# Computed mutations of a nanobody on an Actinoplanes single-stranded DNA-binding protein

An exposed phenylalanine on a β-strand marks the site studied here, on the single-stranded DNA-binding protein of Actinoplanes. Proteins of this family coat single-stranded DNA. The binder is a nanobody (VHH) of 118 residues, and both chains are numbered sequentially. The structures and the outcomes alike are computed, not measured, so every statement about binding is a prediction.

Target sequence: MHQHILSGRLGRQPQLRFTNTSGAAVCNLALAHDRWIRDANDQWEKVGTQWYDVTVWGELAERCSEYAKGTKVIVNLRDDLKPRTFRRGDGTVGVALEVTANTVEAMQERQPKDDDAATEPPIDAYEPQEHELASAA

Starting nanobody: QVQLVESGGGLVQAGGSLRLSCAASGSIFSDLTMGWYRQAPGKQRDFLAVITDYGKLYYADSVKGRFTISRDNAKNTAYLQMNSLKVEDTAVYYCAAKERGYLGFGYWGQGTQVTVSS

The phenylalanine is F18 of the target. Beside it run a polar loop (N20, T21, S22) and a small-residue strand (G23, A24, A25), and nearby lies a helix bearing the acids E59, E62 and E66. In the starting model, the binder's F47, V50 and Y58 pack against F18. Its framework residues Y37 and R45 hydrogen-bond to the target's backbone at T19, N20 and T21, while K56 and K98 form salt bridges with E66 and E62. This design is the first incumbent.

1. The first mutant carries F to W at position 105, in CDR3. F105 packs on the target's G23 and shares a backbone-to-backbone hydrogen bond with S22. The mutation is predicted to be deleterious, by a plain margin, and the incumbent stays. The model does not settle on a placement for W105, so no new contacts can be read. Tryptophan's greater bulk may be hard to fit against this strand.

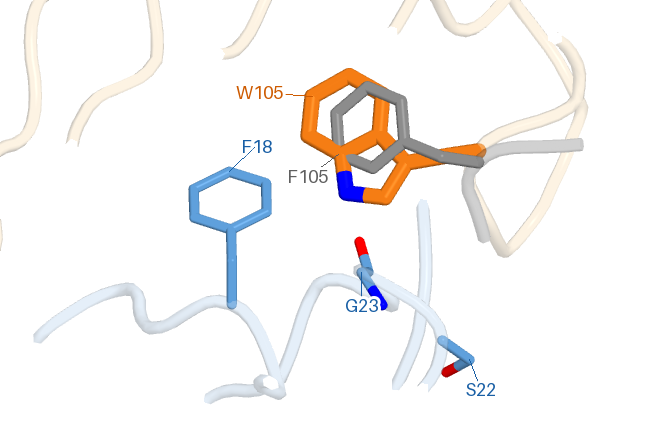
F to W at position 105, with the old side chain in gray, the new one in orange and the target's F18, S22 and G23 in blue. Each close-up shows one of several predicted models, with close polar atoms joined by dashes; some don't hold up in repeat predictions, and the text doesn't count them.

2. The next mutant places N at the same position, F to N at 105, against the same G23 and S22. Predicted to be strongly deleterious, it leaves the incumbent unchanged. Again the interface is not modelled with confidence. Asparagine is polar and smaller, and probably a poor substitute for a hydrophobic side chain here.

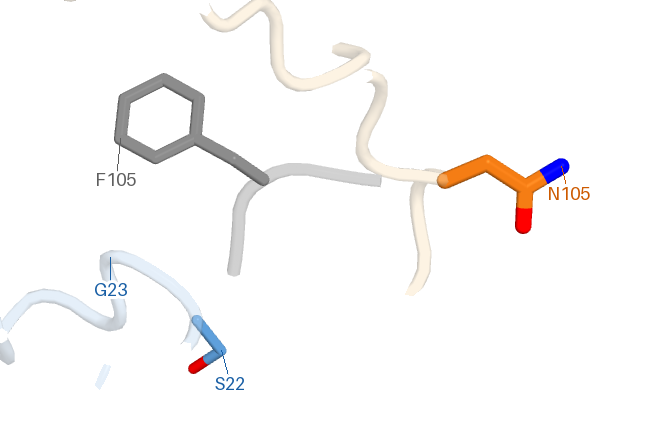
F to N at position 105, laid onto the earlier design's pose, with the target's S22 and G23.

3. Four mutations come together: Y to K at position 54, K to R at 56 and Y to N at 58, all in CDR2, and G to A at 101 in CDR3. Y54 hydrogen-bonds to E62, K56 forms a salt bridge with E66, Y58 packs on L16 and F18, and the backbone of G101 hydrogen-bonds to E59. The mutant is predicted to be strongly beneficial and becomes the incumbent. K54 now lies lightly against E66, R56 packs on E66, and N58 hydrogen-bonds to the backbone of L16. A101 keeps only a slight contact with E59. Elsewhere, T33 gains a hydrogen bond to E62 and K98 packs on F18, although D53 comes near the like-charged E62. F105 now pairs with the backbone of G23 instead of S22. Basic side chains suit the acidic helix, but the four mutations are not separated, so none can take the credit.

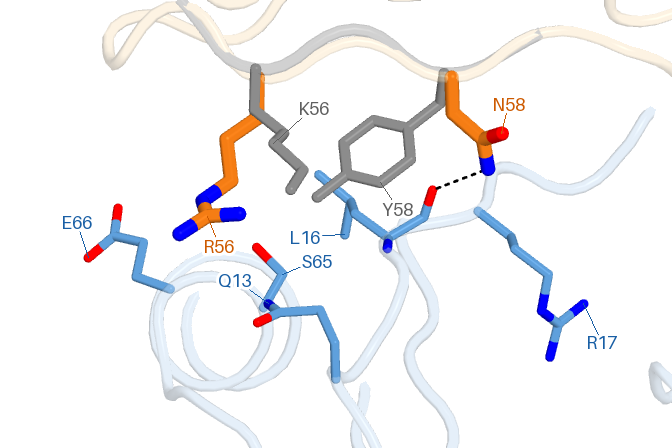
Y to N at position 58 and K to R at 56, with the old binder laid onto the new pose and the target's Q13, L16, R17, S65 and E66.

4. This mutant combines K to E at position 54, N to T at 58, K to T at 98 and G to Y at 104. In the incumbent, K54 lies near E66, N58 holds the backbone of L16, and K98 packs on F18 and A25 while bridging to E62. G104 brushes G23, A24 and A25. The combination is predicted to be strongly deleterious and is dropped. No reliable contacts emerge for the new residues. Two positive charges facing acids are lost, one of them replaced by a negative charge, which probably contributes.

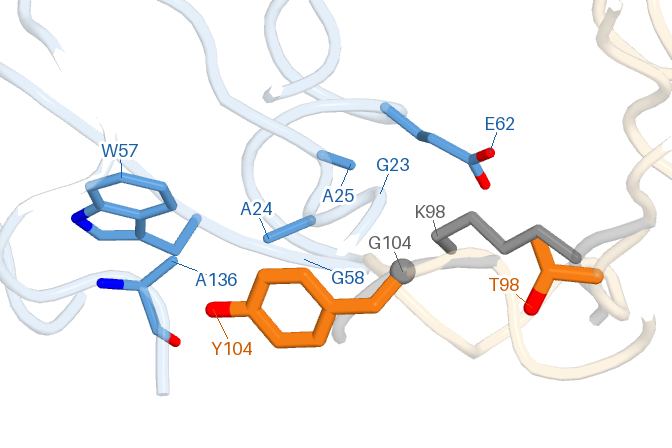
G to Y at position 104 and K to T at 98, laid onto the earlier design's pose, with target residues including G23, A24, A25, W57 and E62.

5. Two CDR3 mutations follow: K to H at position 98 and R to W at 100. K98 bridges to E62 and packs on F18 and A25; R100 forms salt bridges with both E62 and E66. Together they are predicted to be strongly deleterious, and the incumbent holds. The model leaves H98 and W100 without a dependable position. Weakening the positive charge opposite the acidic helix is a likely cause, though the pair cannot be divided.

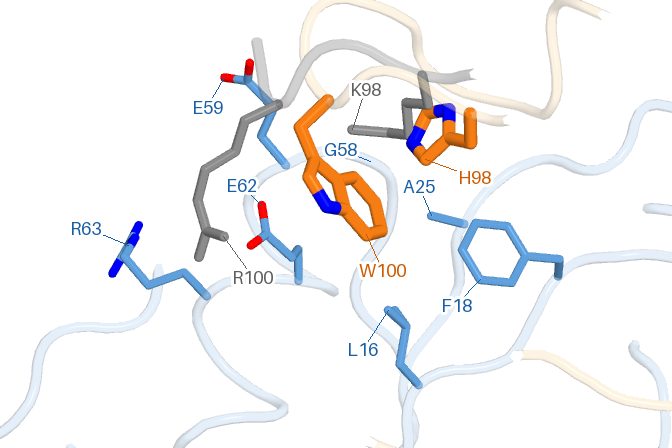
K to H at position 98 and R to W at 100, with target residues including F18, A25, E59, E62 and E66.

6. A single mutation, A to V at position 101, enlarges a CDR3 side chain that only grazes the target's E59. It is predicted to be neutral, and the incumbent is retained. V101 grazes E59 just as A101 does. With so little contact on either side, a modest change in size probably matters little.

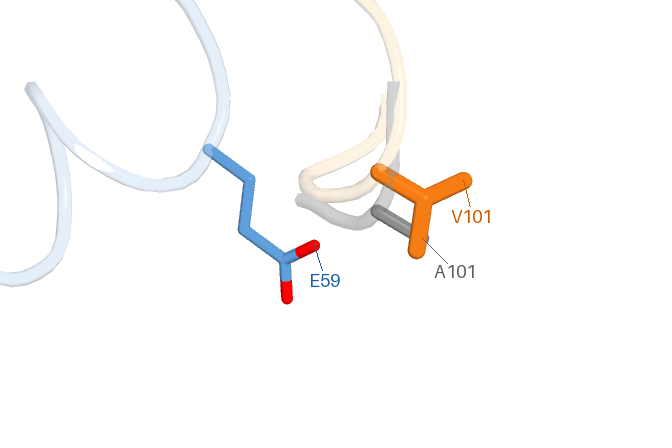
A to V at position 101, with the target's E59.

7. Here the mutation is R to K at position 100, where R100 packs on E62 and forms salt bridges with E62 and E66. The positive charge is kept, yet the change is predicted to be plainly deleterious and is not carried forward. K100 packs on E59 instead, and its salt bridges disappear. K98 also loses its packing on F18, while R45 gains a hydrogen bond to the backbone of N20. Charge alone seems insufficient; arginine's larger charged group may serve the two acids better.

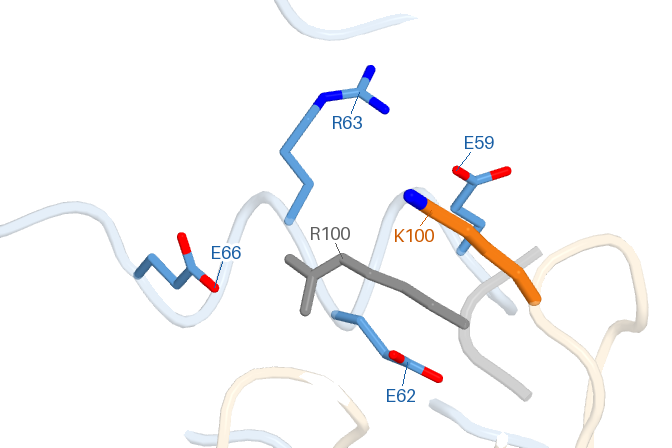
R to K at position 100, with the target's E59, E62, R63 and E66.

8. Position 105 is changed again, F to L. The incumbent's F105 packs on F18 and G23 and shares a backbone-to-backbone hydrogen bond with G23. Leucine is predicted to be strongly deleterious, so phenylalanine remains. L105 is not placed with confidence. Leucine is also hydrophobic, and the available contacts do not explain so large a loss.

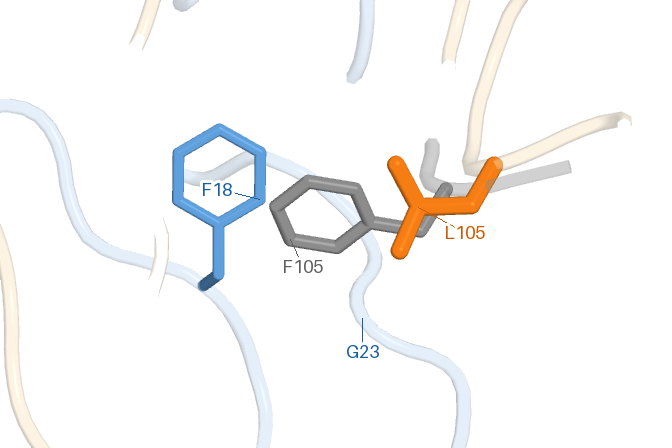
F to L at position 105, with the target's F18 and G23.

9. This mutant pairs R to Y at position 56 with F to N at 105. R56 packs on E66, and F105 rests on F18 and G23. The pair is predicted to be strongly deleterious, leaving the incumbent in place. Neither new residue has a trustworthy placement. The polar asparagine did equally badly alone in the starting design, so it may account for much of the loss; the effect of Y56 remains unknown.

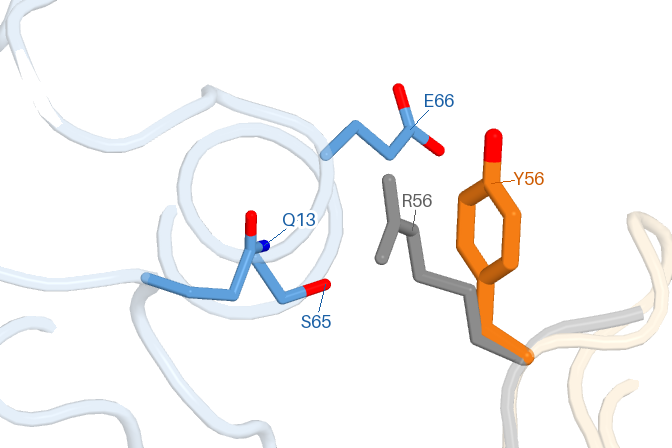
R to Y at position 56, laid onto the earlier design's pose, with the target's Q13, S65 and E66.

10. K to Y at position 98 is joined by G to S at 104. K98 spans F18, A25 and E62, while G104 only skims G23, A24 and A25. Predicted to be strongly deleterious, the mutant is set aside. The modelled interface is too uncertain to show what replaces these contacts. Tyrosine could still offer an aromatic surface to F18, but it cannot supply lysine's charge to E62, a plausible cause.

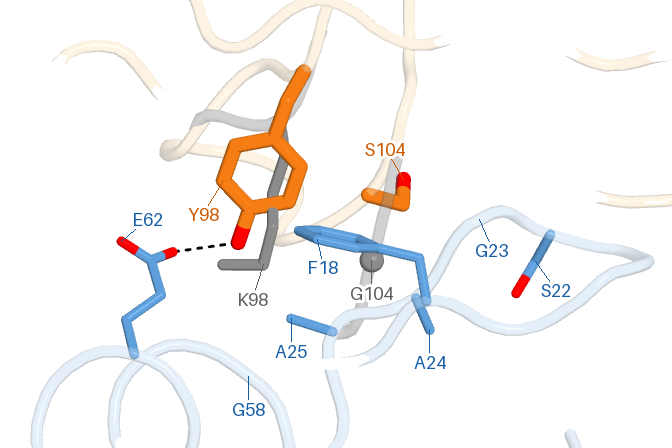
K to Y at position 98 and G to S at 104, with target residues including F18, G23, A24, A25 and E62.

11. In CDR2, V to I at position 50 makes a small hydrophobic side chain slightly larger. V50 packs on F18. The mutation is predicted to be strongly deleterious, and valine stays. No firm position is found for I50. Since hydrophobic character is preserved, the added bulk is the likelier problem, which hints at limited room beside F18.

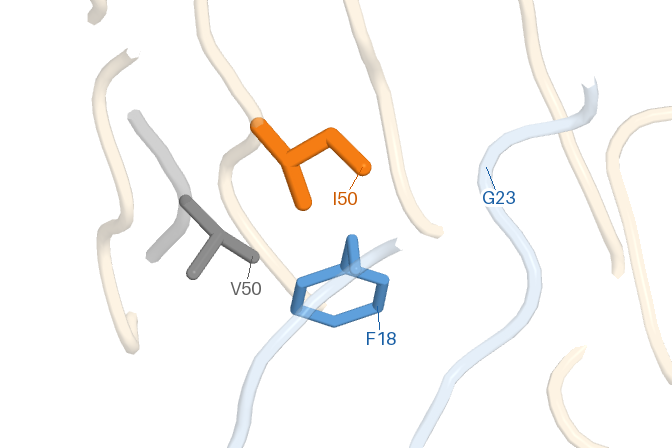
V to I at position 50, with the target's F18 and G23.

12. R to V at position 100 replaces the arginine that bridges to E62 and E66 with a neutral side chain. It is predicted to be strongly deleterious, and the incumbent persists. The model offers no clear arrangement for V100. Valine cannot form salt bridges with the two acids, which fits the loss.

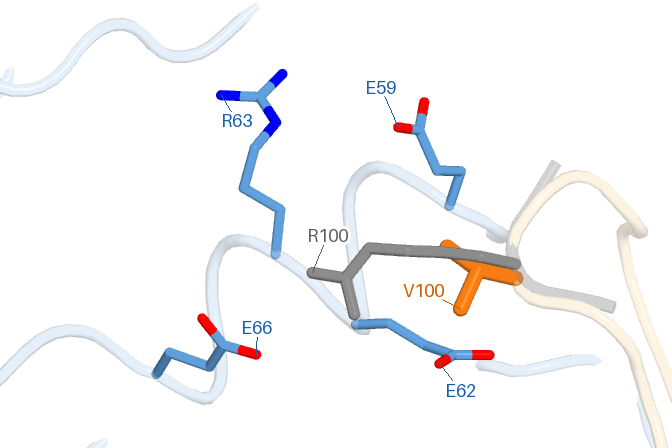
R to V at position 100, with the target's E59, E62, R63 and E66.

13. Two mutations are made at once: R to L at position 56, where arginine packs on E66, and F to M at 105, where phenylalanine packs on F18 and G23. The mutant is predicted to be neutral and does not displace the incumbent. L56 shifts to S65, while M105 reproduces all of F105's contacts, including the backbone pairing with G23. That preserved packing may explain the even result, although opposing effects could also cancel.

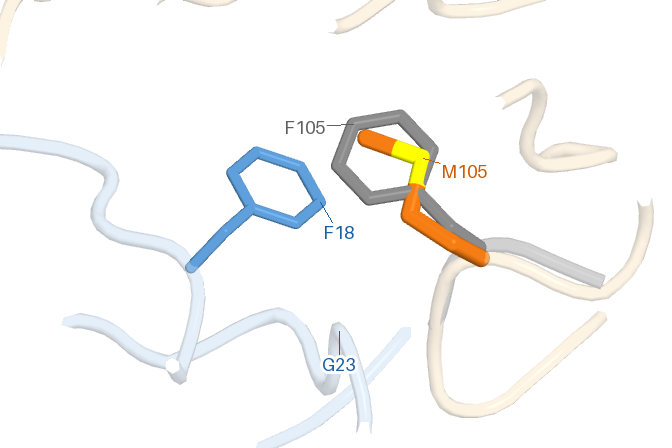
F to M at position 105, with the target's F18 and G23.

14. T to S at position 52 is combined with L to I at 103. T52 lightly touches L16; L103 packs on A24 and pairs through its backbone with A25. The mutant is predicted to be plainly deleterious and is not kept. S52 behaves like T52, and I103 keeps the A25 pairing but packs on W57, G58 and L133 instead of A24. R100 also gains packing on E59. These contacts do not account for the decline.

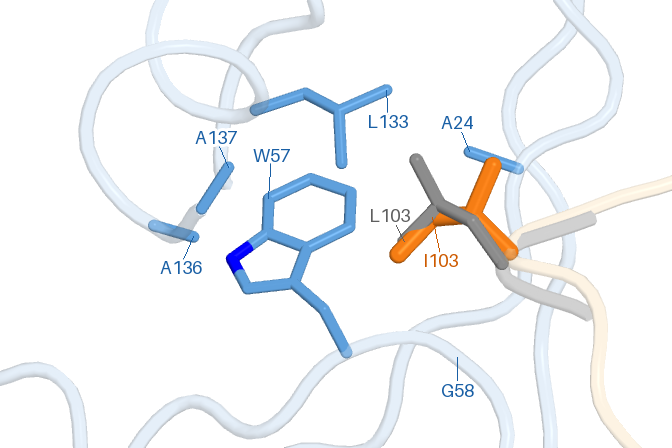
L to I at position 103, with target residues including A24, W57, G58 and L133.

15. Four mutations arrive together: M to V at position 34, R to K at 56, N to Y at 58 and A to G at 101. M34 has no steady contact with the target, R56 packs on E66, N58 holds the backbone of L16, and A101 grazes E59. The group is predicted to be strongly deleterious, so the incumbent stands. K56 forms a salt bridge with E66 and Y58 packs on L16 and F18, but T33 loses its hydrogen bond to E62 and K98 its packing on F18. F105 returns to pairing with S22. Three of these mutations restore starting residues, so the loss is consistent with the third mutant's gain, without showing which residue matters most.

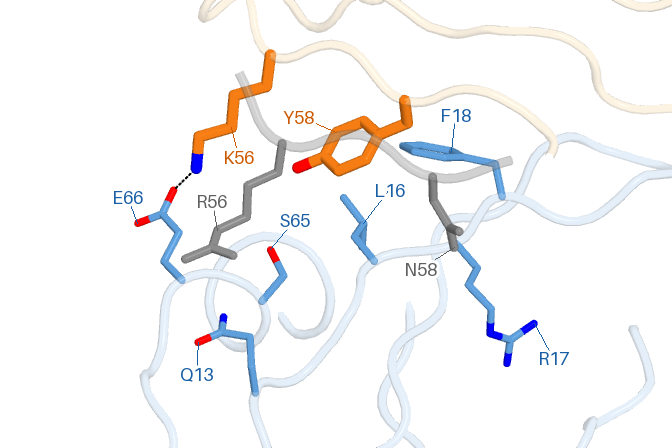
N to Y at position 58 and R to K at 56, with target residues including L16, F18, S65 and E66.

16. At position 105 the mutation is now F to V, replacing an aromatic side chain that packs on F18 and G23. It is predicted to be plainly beneficial and becomes the incumbent. V105 keeps the packing and the backbone pairing with G23. T33 and Y37 now pack on F18, and R45 gains a hydrogen bond to the backbone of N20. These added contacts may help, but why valine succeeds where leucine fails is not evident.

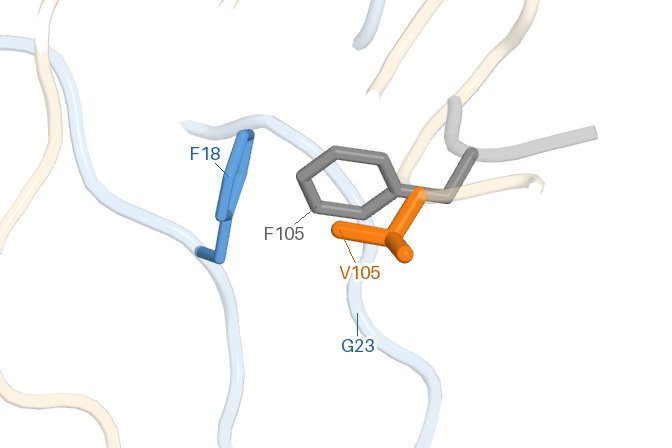
F to V at position 105, with the target's F18 and G23.

17. K to G at position 98 removes the side chain that packs on F18, A25 and E62 and forms a salt bridge with E62. This single mutation is predicted to be strongly deleterious, and the incumbent is unchanged. The resulting interface is not resolved with confidence. Glycine offers neither charge nor side-chain packing, which probably accounts for the loss.

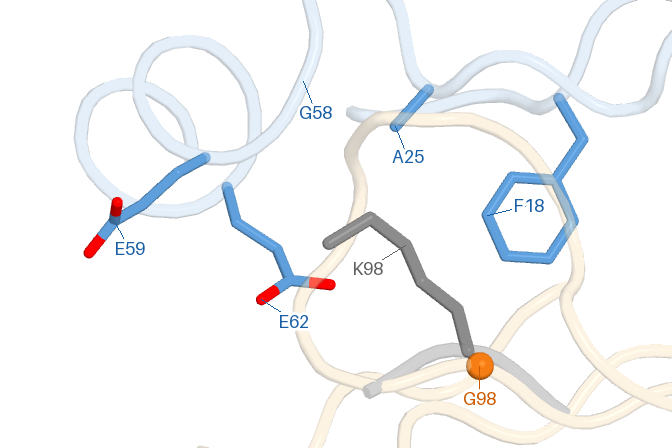
K to G at position 98, laid onto the earlier design's pose, with target residues including F18, A25, E59 and E62.

18. The last mutant joins Y to E at position 102 with L to M at 103. Y102 lightly touches G58 and E59, while L103 packs on A24 and L133 and pairs through its backbone with A25. The pair is predicted to be plainly beneficial and replaces the incumbent. E102 retains the same light contacts; M103 keeps the A25 pairing and packs on W57. The contacts do not reveal which mutation helps, and an acid near E59 is not an obvious advantage.

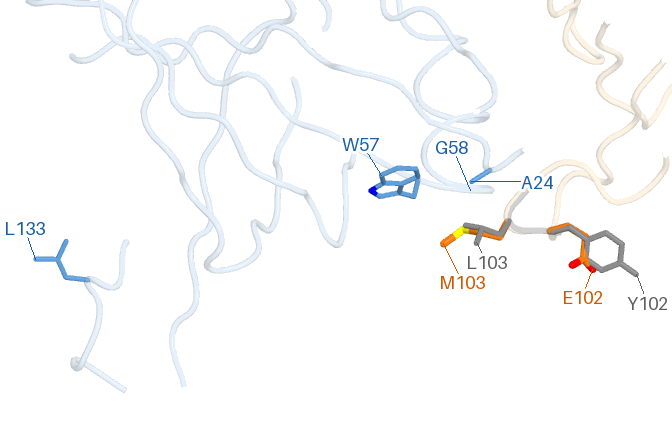
L to M at position 103 and Y to E at 102, with the target's A24, W57, G58 and L133.

This eighteenth mutant is the overall best, predicted to be far better than the starting design.

Final nanobody: QVQLVESGGGLVQAGGSLRLSCAASGSIFSDLTMGWYRQAPGKQRDFLAVITDKGRLNYADSVKGRFTISRDNAKNTAYLQMNSLKVEDTAVYYCAAKERAEMGVGYWGQGTQVTVSS

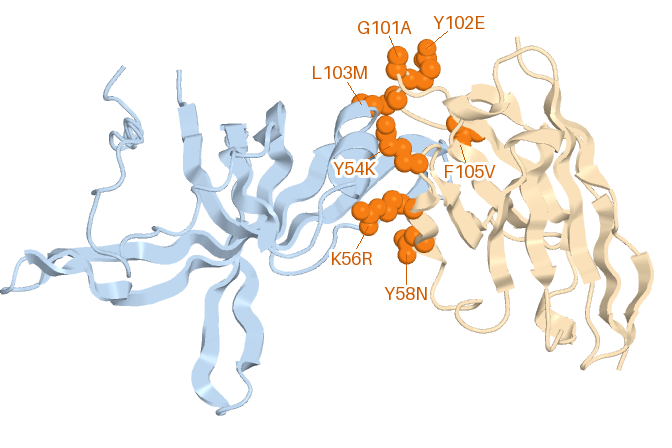
The whole final complex, with the target in pale blue, the binder in pale orange and the side chains that differ from the start as orange spheres.

The predictions favor a binder that covers F18 while presenting positive charge to the acidic helix. Position 98 calls for lysine, which reaches F18, A25 and E62; glycine alone fails there, and histidine, tyrosine and threonine appear only in losing combinations. Position 100 favors arginine over lysine, and clearly over valine.

Beside F18, position 50 favors valine over the slightly larger isoleucine. Position 105 favors valine and disfavors tryptophan, leucine and especially asparagine, while methionine is tolerated alongside L56. Hydrophobicity is therefore not a sufficient guide at this position. Framework residues Y37, R45 and F47 persist in the final interface, but no mutation tests them.

Other lessons are weaker. K54, R56 and N58 belong to the strongest gain, yet their separate shares are unknown, and the neutral L56 mutant suggests that charge at position 56 may not be essential. Alanine and valine are equivalent at position 101. M103 is favored only together with E102. The clearest things to avoid are removing the positive charge at positions 98 and 100, adding bulk at 50, and placing a polar asparagine at 105.